Client: The target is the HPr-rel-A system PqqD family peptide chaperone from Roseateles: MNGASPRWRSILDQNSPVRQWDGEFLVFNPRNASTHLIGAAAYEVMSALIAARQALTLPELAAQLVGAEAADAAFHAELGQCLEQFEDLGLAESLPA

The starting nanobody, numbered sequentially, is: QVQLVESGGGLVQAGGSLRLSCAASGSTSSIFAMGWYRQAPGKQREVVATSYASGITEYADSVKGRFTISRDNDKNTVDLQMNNLKPEDTADYYCRARGYRRIYTTADYWGQGTQVTVSS

Modelled complex:
Amino acid sequence: MNGASPRWRSILDQNSPVRQWDGEFLVFNPRNASTHLIGAAAYEVMSALIAARQALTLPELAAQLVGAEAADAAFHAELGQCLEQFEDLGLAESLPA
Amino acid sequence: QVQLVESGGGLVQAGGSLRLSCAASGSTSSIFAMGWYRQAPGKQREVVATSYASGITEYADSVKGRFTISRDNDKNTVDLQMNNLKPEDTADYYCRARGYRRIYTTADYWGQGTQVTVSS
Repeated sequence: MNGASPRWRSILDQNSPVRQWDGEFLVFNPRNASTHLIGAAAYEVMSALIAARQALTLPELAAQLVGAEAADAAFHAELGQCLEQFEDLGLAESLPA
Repeated sequence: QVQLVESGGGLVQAGGSLRLSCAASGSTSSIFAMGWYRQAPGKQREVVATSYASGITEYADSVKGRFTISRDNDKNTVDLQMNNLKPEDTADYYCRARGYRRIYTTADYWGQGTQVTVSS
């Protein structure tokens, strides 16, 4: 049982290029020069991290996206999966709590 | 659940202007995109403009430079300012909202529509 959550931040910032194409978003990873196509719902997660002034825990991010009462366990699990995918792609990183 | 109510439609002469408004009510905290679609008789529904929570906006090529989408987060409304209207803009206009159900499963909400007629 883990009572502490890692904090998450975006590798991208507000100046990072993004292009929209048919309801999906094309984002560029400047560290490895790769390009990724992600859905609008997932891009809004990335955008919340970009706008944050400091790294966010998963519960903090969930509350920003849908409100704390609407963010049930299944939502938290999928948000965690989304964040791990971003990290695998080099778009976000986790930091120790 | 989210309910959407459109207003502002009507009859206008070509070259004129209209402002459509869409008000969202209900469980609105999960909405990450709101926008406008239109459907002319006998044609498929098409996107007109979308405003994302991130601040990004998108427009159909046919309306760029003439239409402006804007949001008012305090009122949970999205407006479409339509300038230099053409007969081709005649259609039923529908408000659409997209919200999280999960990250990978989202919900679509649609209004009942408001009719815009542009006479030549």

Consultant: All structures and binding outcomes here are computed predictions, not measurements.

Client: What happens with Y104N and T106L, both in the binder's CDR3?

Consultant: Y104 lies against the target's E78 and C82 and hydrogen-bonds to both and to Q85, while T106 only grazes A41. Predicted binding is sharply reduced, with no reliable pose. Asparagine probably cannot span that helix as tyrosine does, though leucine may share the blame.

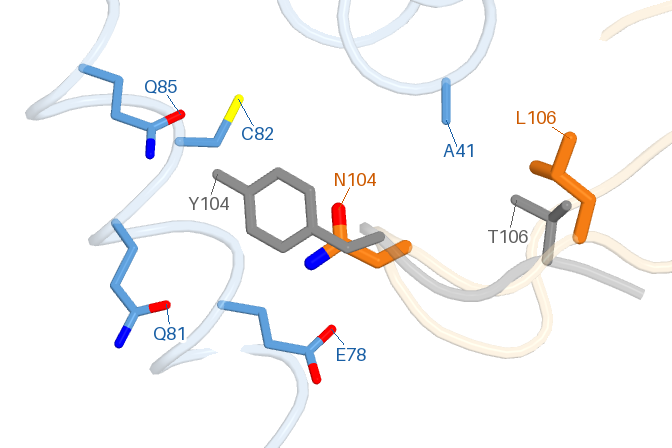
Y104N and T106L near target A41, E78, C82 and Q85, with old side chains gray, new ones orange and target residues blue. Each close-up shows one of several predicted models, with close polar atoms joined by dashes; a bond that most other predictions lack is treated as absent in the text.

Client: And Y100R with R102G?

Consultant: In CDR3, Y100 nestles among target A41, L65, V66 and F75 and hydrogen-bonds to the A41 backbone. R102 forms a salt bridge with D72 and touches A74 and E78. The mutant ranks lower, and its placement is uncertain. A charged arginine seems ill suited to the hydrophobic surroundings of position 100.

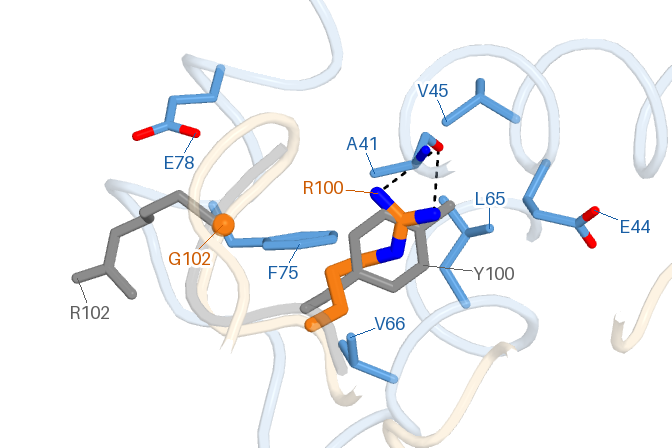
Y100R and R102G with target A41, L65, V66, F75 and E78.

Client: What about Y100Q and T106S?

Consultant: These replace the same nestled tyrosine and the threonine at the edge of target A41. The predicted effect is strongly negative, and no dependable pose emerges. Glutamine is uncharged but lacks a broad ring, so lost packing is a plausible cause.

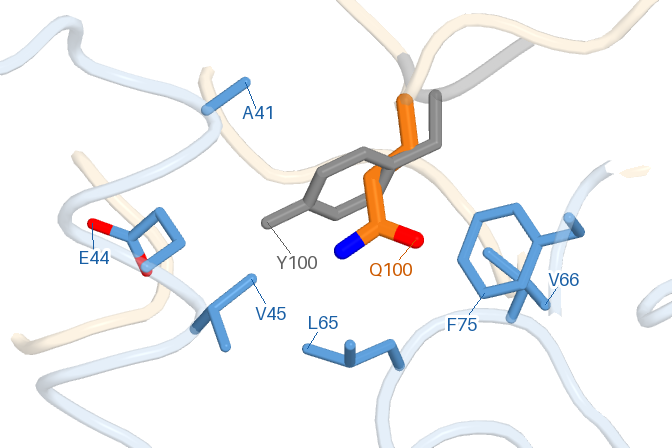
Y100Q, laid onto the parent's pose, with target A41, L65, V66 and F75.

Client: Suppose the rings stay aromatic, with Y52F and Y100W?

Consultant: Y52, in CDR2, rests on target F25 and A40, and Y100 sits between A41, L65, V66 and F75. The pair is predicted to be highly deleterious, leaving the binding mode unresolved. Both mutations remove a hydroxyl, and tryptophan may be too bulky, but their effects cannot be separated.

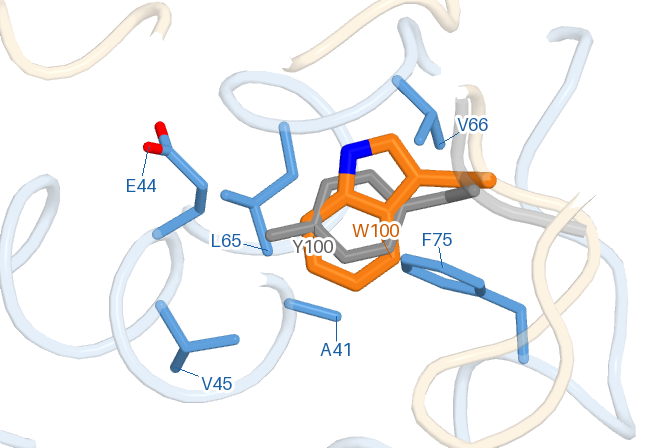
Y100W with target A41, L65, V66 and F75.

Client: How does Y104N fare alongside R101I?

Consultant: R101, in CDR3, just brushes target F75, whereas Y104 engages E78, C82 and Q85. Predicted binding is reduced. I101 still brushes F75, and N104 keeps its packing and backbone hydrogen bond with E78 but loses C82 and Q85. That suggests the tyrosine's reach along the helix matters.

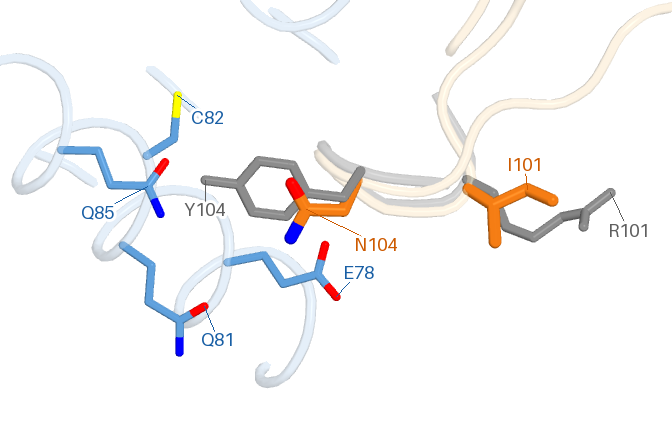
Y104N and R101I with target E78, Q81, C82 and Q85.

Client: And R101I with T106W?

Consultant: Both original residues are peripheral, skimming target F75 and A41 respectively. The combination is predicted to be harmful. W106 now packs against A41 and I101 remains marginal, so the contacts do not explain the decline.

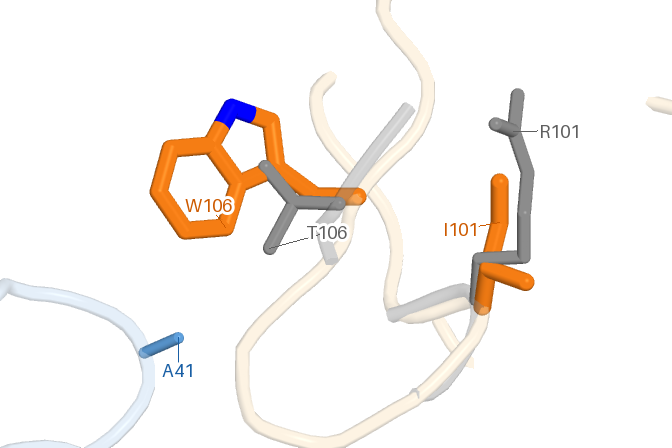
T106W and R101I with target A41.

Client: What do E58D and R102G do?

Consultant: E58, in CDR2, has a faint contact with target Q20. R102 pairs with D72 and leans on A74 and E78. This mutant is predicted to be beneficial and becomes the parent sequence. D58 packs on Q20, G102 only skims F75 and E78, and the binder's I103 gains target A42. Glycine may let the loop settle closer, offsetting the lost salt bridge, although D58 could also contribute.

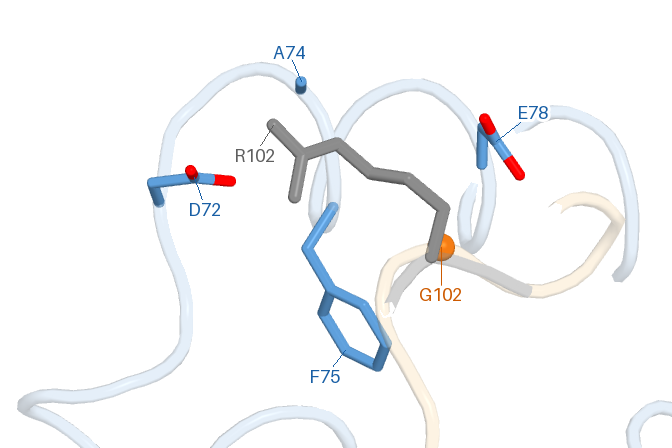
R102G with target D72, A74, F75 and E78.

Client: Next, what about F32Y and Y100G?

Consultant: F32, in CDR1, covers target A40, A41 and E44, and Y100 adjoins it on A41. The mutant ranks far lower, without a trustworthy pose. Glycine presumably leaves the hydrophobic patch around F75 uncovered, which makes the added hydroxyl at 32 hard to judge.

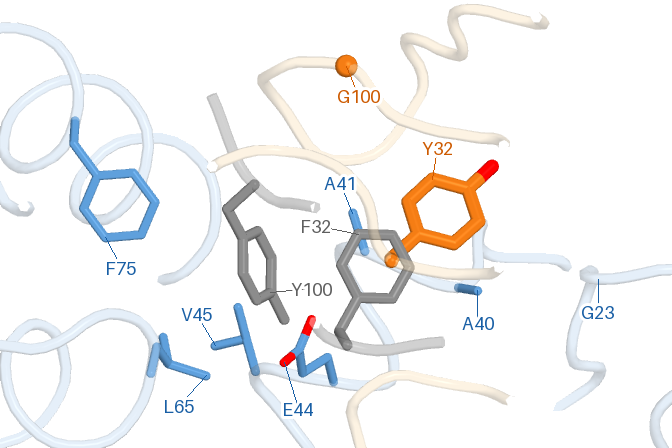
F32Y and Y100G with target A40, A41, E44, L65 and F75.

Client: What if S29M accompanies G102R, restoring the arginine?

Consultant: S29, in CDR1, hydrogen-bonds to the target's V66 backbone, and G102 lightly meets F75 and E78. The predicted effect is negative. M29 trades the hydrogen bond for packing on V66, and R102 touches A74 and E78 without regaining its salt bridge. The binder's Y52 also loses A40, and I103 loses A42. Either mutation could be unseating neighboring residues.

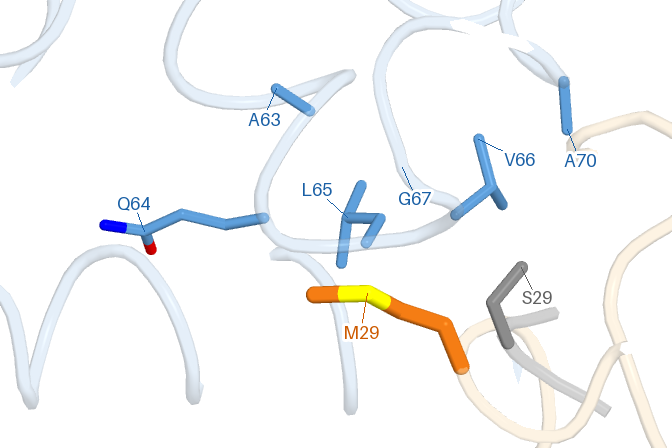
S29M with target L65, V66 and A70.

Client: How about S29L and Y52L?

Consultant: S29 supplies that bond to target V66, and Y52 lies across F25 and A40. Predicted binding is greatly reduced, with no credible docked arrangement. Leucine offers neither serine's hydroxyl nor tyrosine's flat face, and either loss could matter.

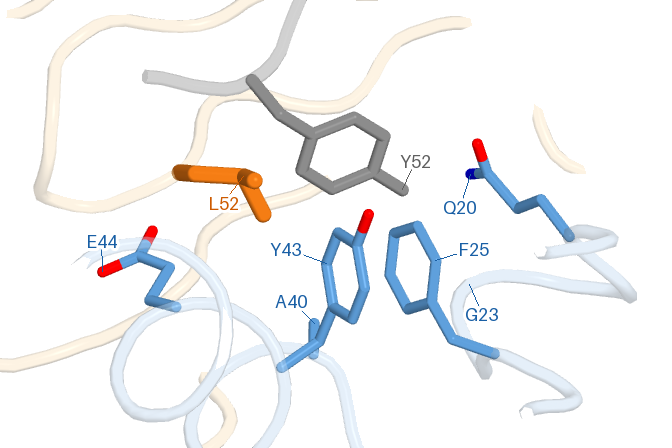
Y52L with target F25, A40, Y43 and E44.

Client: And Y100R with R101E?

Consultant: Y100 occupies the target's hydrophobic patch, and R101 is at its rim by F75. These mutations are predicted to be very harmful, and the pose is indeterminate. Arginine again seems a poor substitute for the ring, and glutamate may be repelled by the target's acidic D72 and E78.

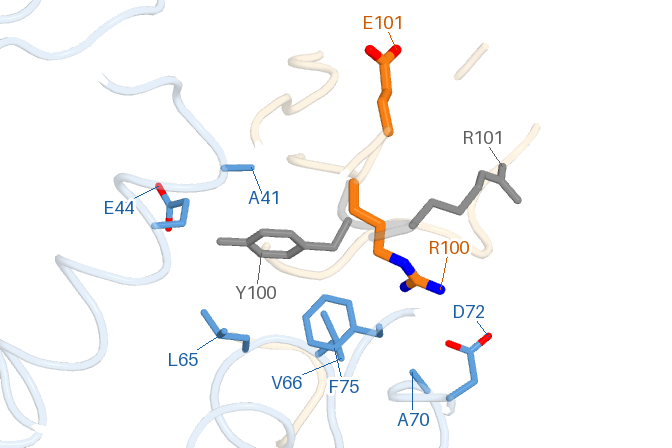
Y100R and R101E with target A41, L65, V66, D72 and F75.

Client: What comes of S29Q and S30L in CDR1?

Consultant: Both serines meet target V66, S29 by a hydrogen bond and S30 by packing. The pair is predicted to be neutral, so the parent sequence stays. Q29 grazes L65, V66 and A70, while L30 packs on V66. The binder's Y100 loses its L65 contact and its bond to A41. Leucine may compensate, or those hydrogen bonds may be dispensable.

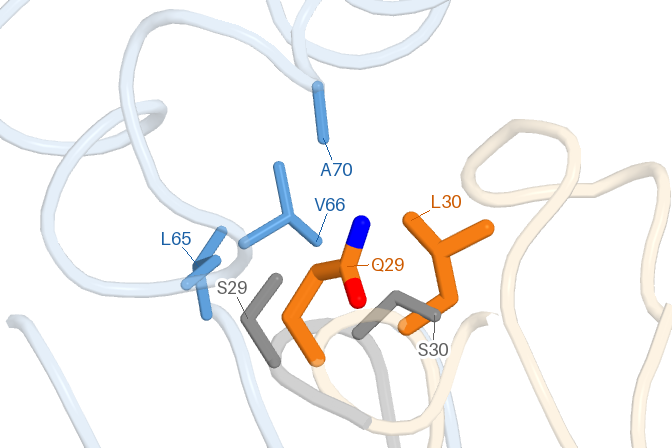
S29Q and S30L with target L65, V66 and A70.

Client: What about R98E and A107Y in CDR3?

Consultant: R98 scarcely reaches target A40, and A107 has no stable contact. Predicted binding is improved, and both mutations enter the parent sequence. Neither new residue touches the target consistently, but the binder's Y100 gains V45. The benefit may be indirect, through the shape of CDR3, and cannot be assigned to either mutation alone.

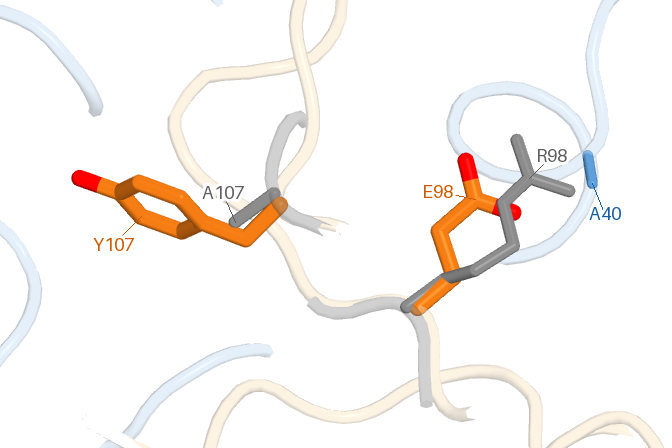
R98E and A107Y with target A40.

Client: And F32N with Y104H?

Consultant: F32 spans target A40, A41 and E44, while Y104 runs along E78, C82 and Q85. The predicted effect is strongly negative, with no convincing pose. Smaller, polar side chains probably weaken two packing sites at once.

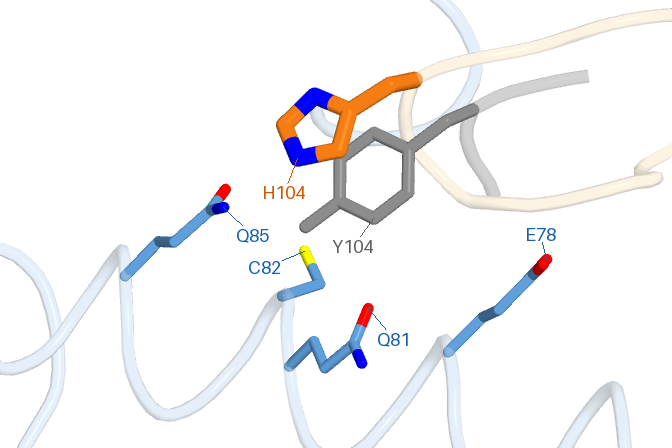
Y104H with target E78, Q81, C82 and Q85.

Client: How do Y52S and G102K compare with the parent?

Consultant: Y52 rests on target F25 and A40, and G102 sits loosely by F75 and E78. The mutant ranks much lower. S52 hydrogen-bonds to E44 instead, and K102 touches A74 and forms a salt bridge with E78. Meanwhile the binder's Y100 loses V45, I103 loses A42, and Y104 loses its bond to C82. The new polar contacts apparently cannot repay the lost fit.

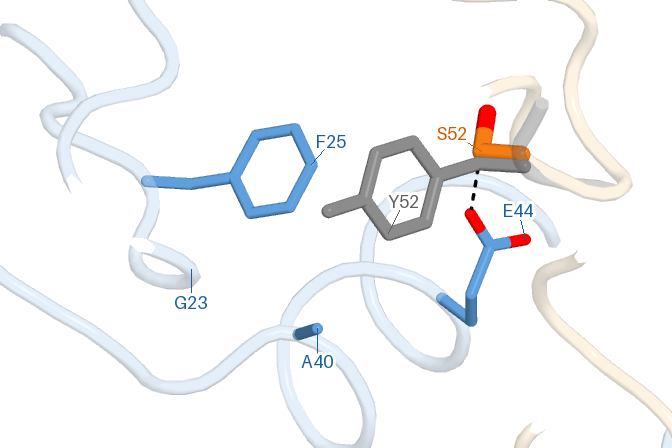
Y52S with target F25, A40 and E44.

Client: What happens with S29P and G102S?

Consultant: S29 bonds to the target's V66 backbone, and G102 makes only light contact with F75 and E78. Together they are predicted to be highly deleterious. P29 has no lasting contact, though the binder's S30 gains a hydrogen bond to L65 and S102 makes one to E78. Packing is lost between Y100 and V45, I103 and A42, and Y104 and C82. Proline may distort CDR1, and even serine at 102 may shift CDR3.

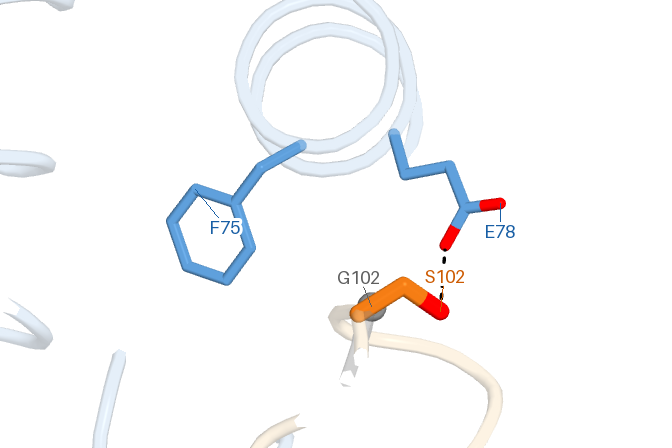
G102S with target F75 and E78.

Client: And S29F with F32V?

Consultant: S29 holds target V66, and F32 covers A40, A41 and E44. Predicted binding is markedly reduced. F29 finds no steady partner, and V32 keeps the alanines but misses E44. The binder's Y52 gains packing and a hydrogen bond with Q20, while Y100 loses V45. Valine may be too short, letting the binder shift, though F29 could contribute.

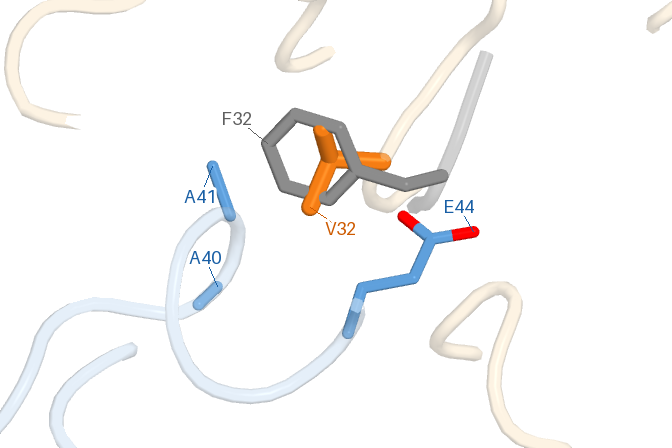
F32V with target A40, A41 and E44.

Client: Which design is best overall?

Consultant: The one carrying E58D, R98E, R102G and A107Y. It ranks far above the start in predicted binding, with a moderately confident interface: QVQLVESGGGLVQAGGSLRLSCAASGSTSSIFAMGWYRQAPGKQREVVATSYASGITDYADSVKGRFTISRDNDKNTVDLQMNNLKPEDTADYYCRAEGYRGIYTTYDYWGQGTQVTVSS

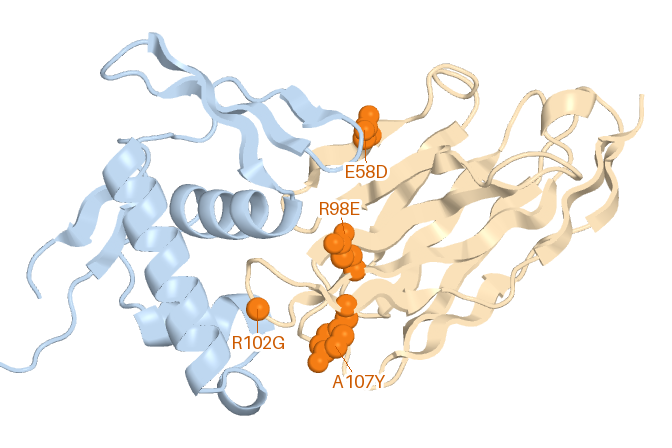
The final complex, with the target pale blue, the binder pale orange and side chains that differ from the start as orange spheres.

Client: So what does this target want from a binder?

Consultant: The predictions favor aromatic and hydrophobic side chains against its helices. Binder Y100 fills the patch of A41, V45, L65, V66 and F75. I103 packs among A42, F75, E78, L79 and C82, and Y104 extends to Q85. F32 and Y52 flank target A40, with Y52 also reaching the strand residue F25. Around them, binder S54 hydrogen-bonds to E44, I56 meets Q20, F25 and Y43, and D58 touches Q20. S54, I56 and I103 are never varied, so their roles rest on contacts alone.

The predictions also favor glycine at 102, since every mutant restoring a side chain there loses the contact between I103 and A42. E98 with Y107 seems to help indirectly, and positions 29 and 30 tolerate at least the glutamine and leucine pair.

They disfavor replacing the binder's F32, Y52, Y100 or Y104, even with other aromatics, and giving up packing for a new salt bridge or hydrogen bond. Because the mutations all come in pairs, each single-position preference remains an inference.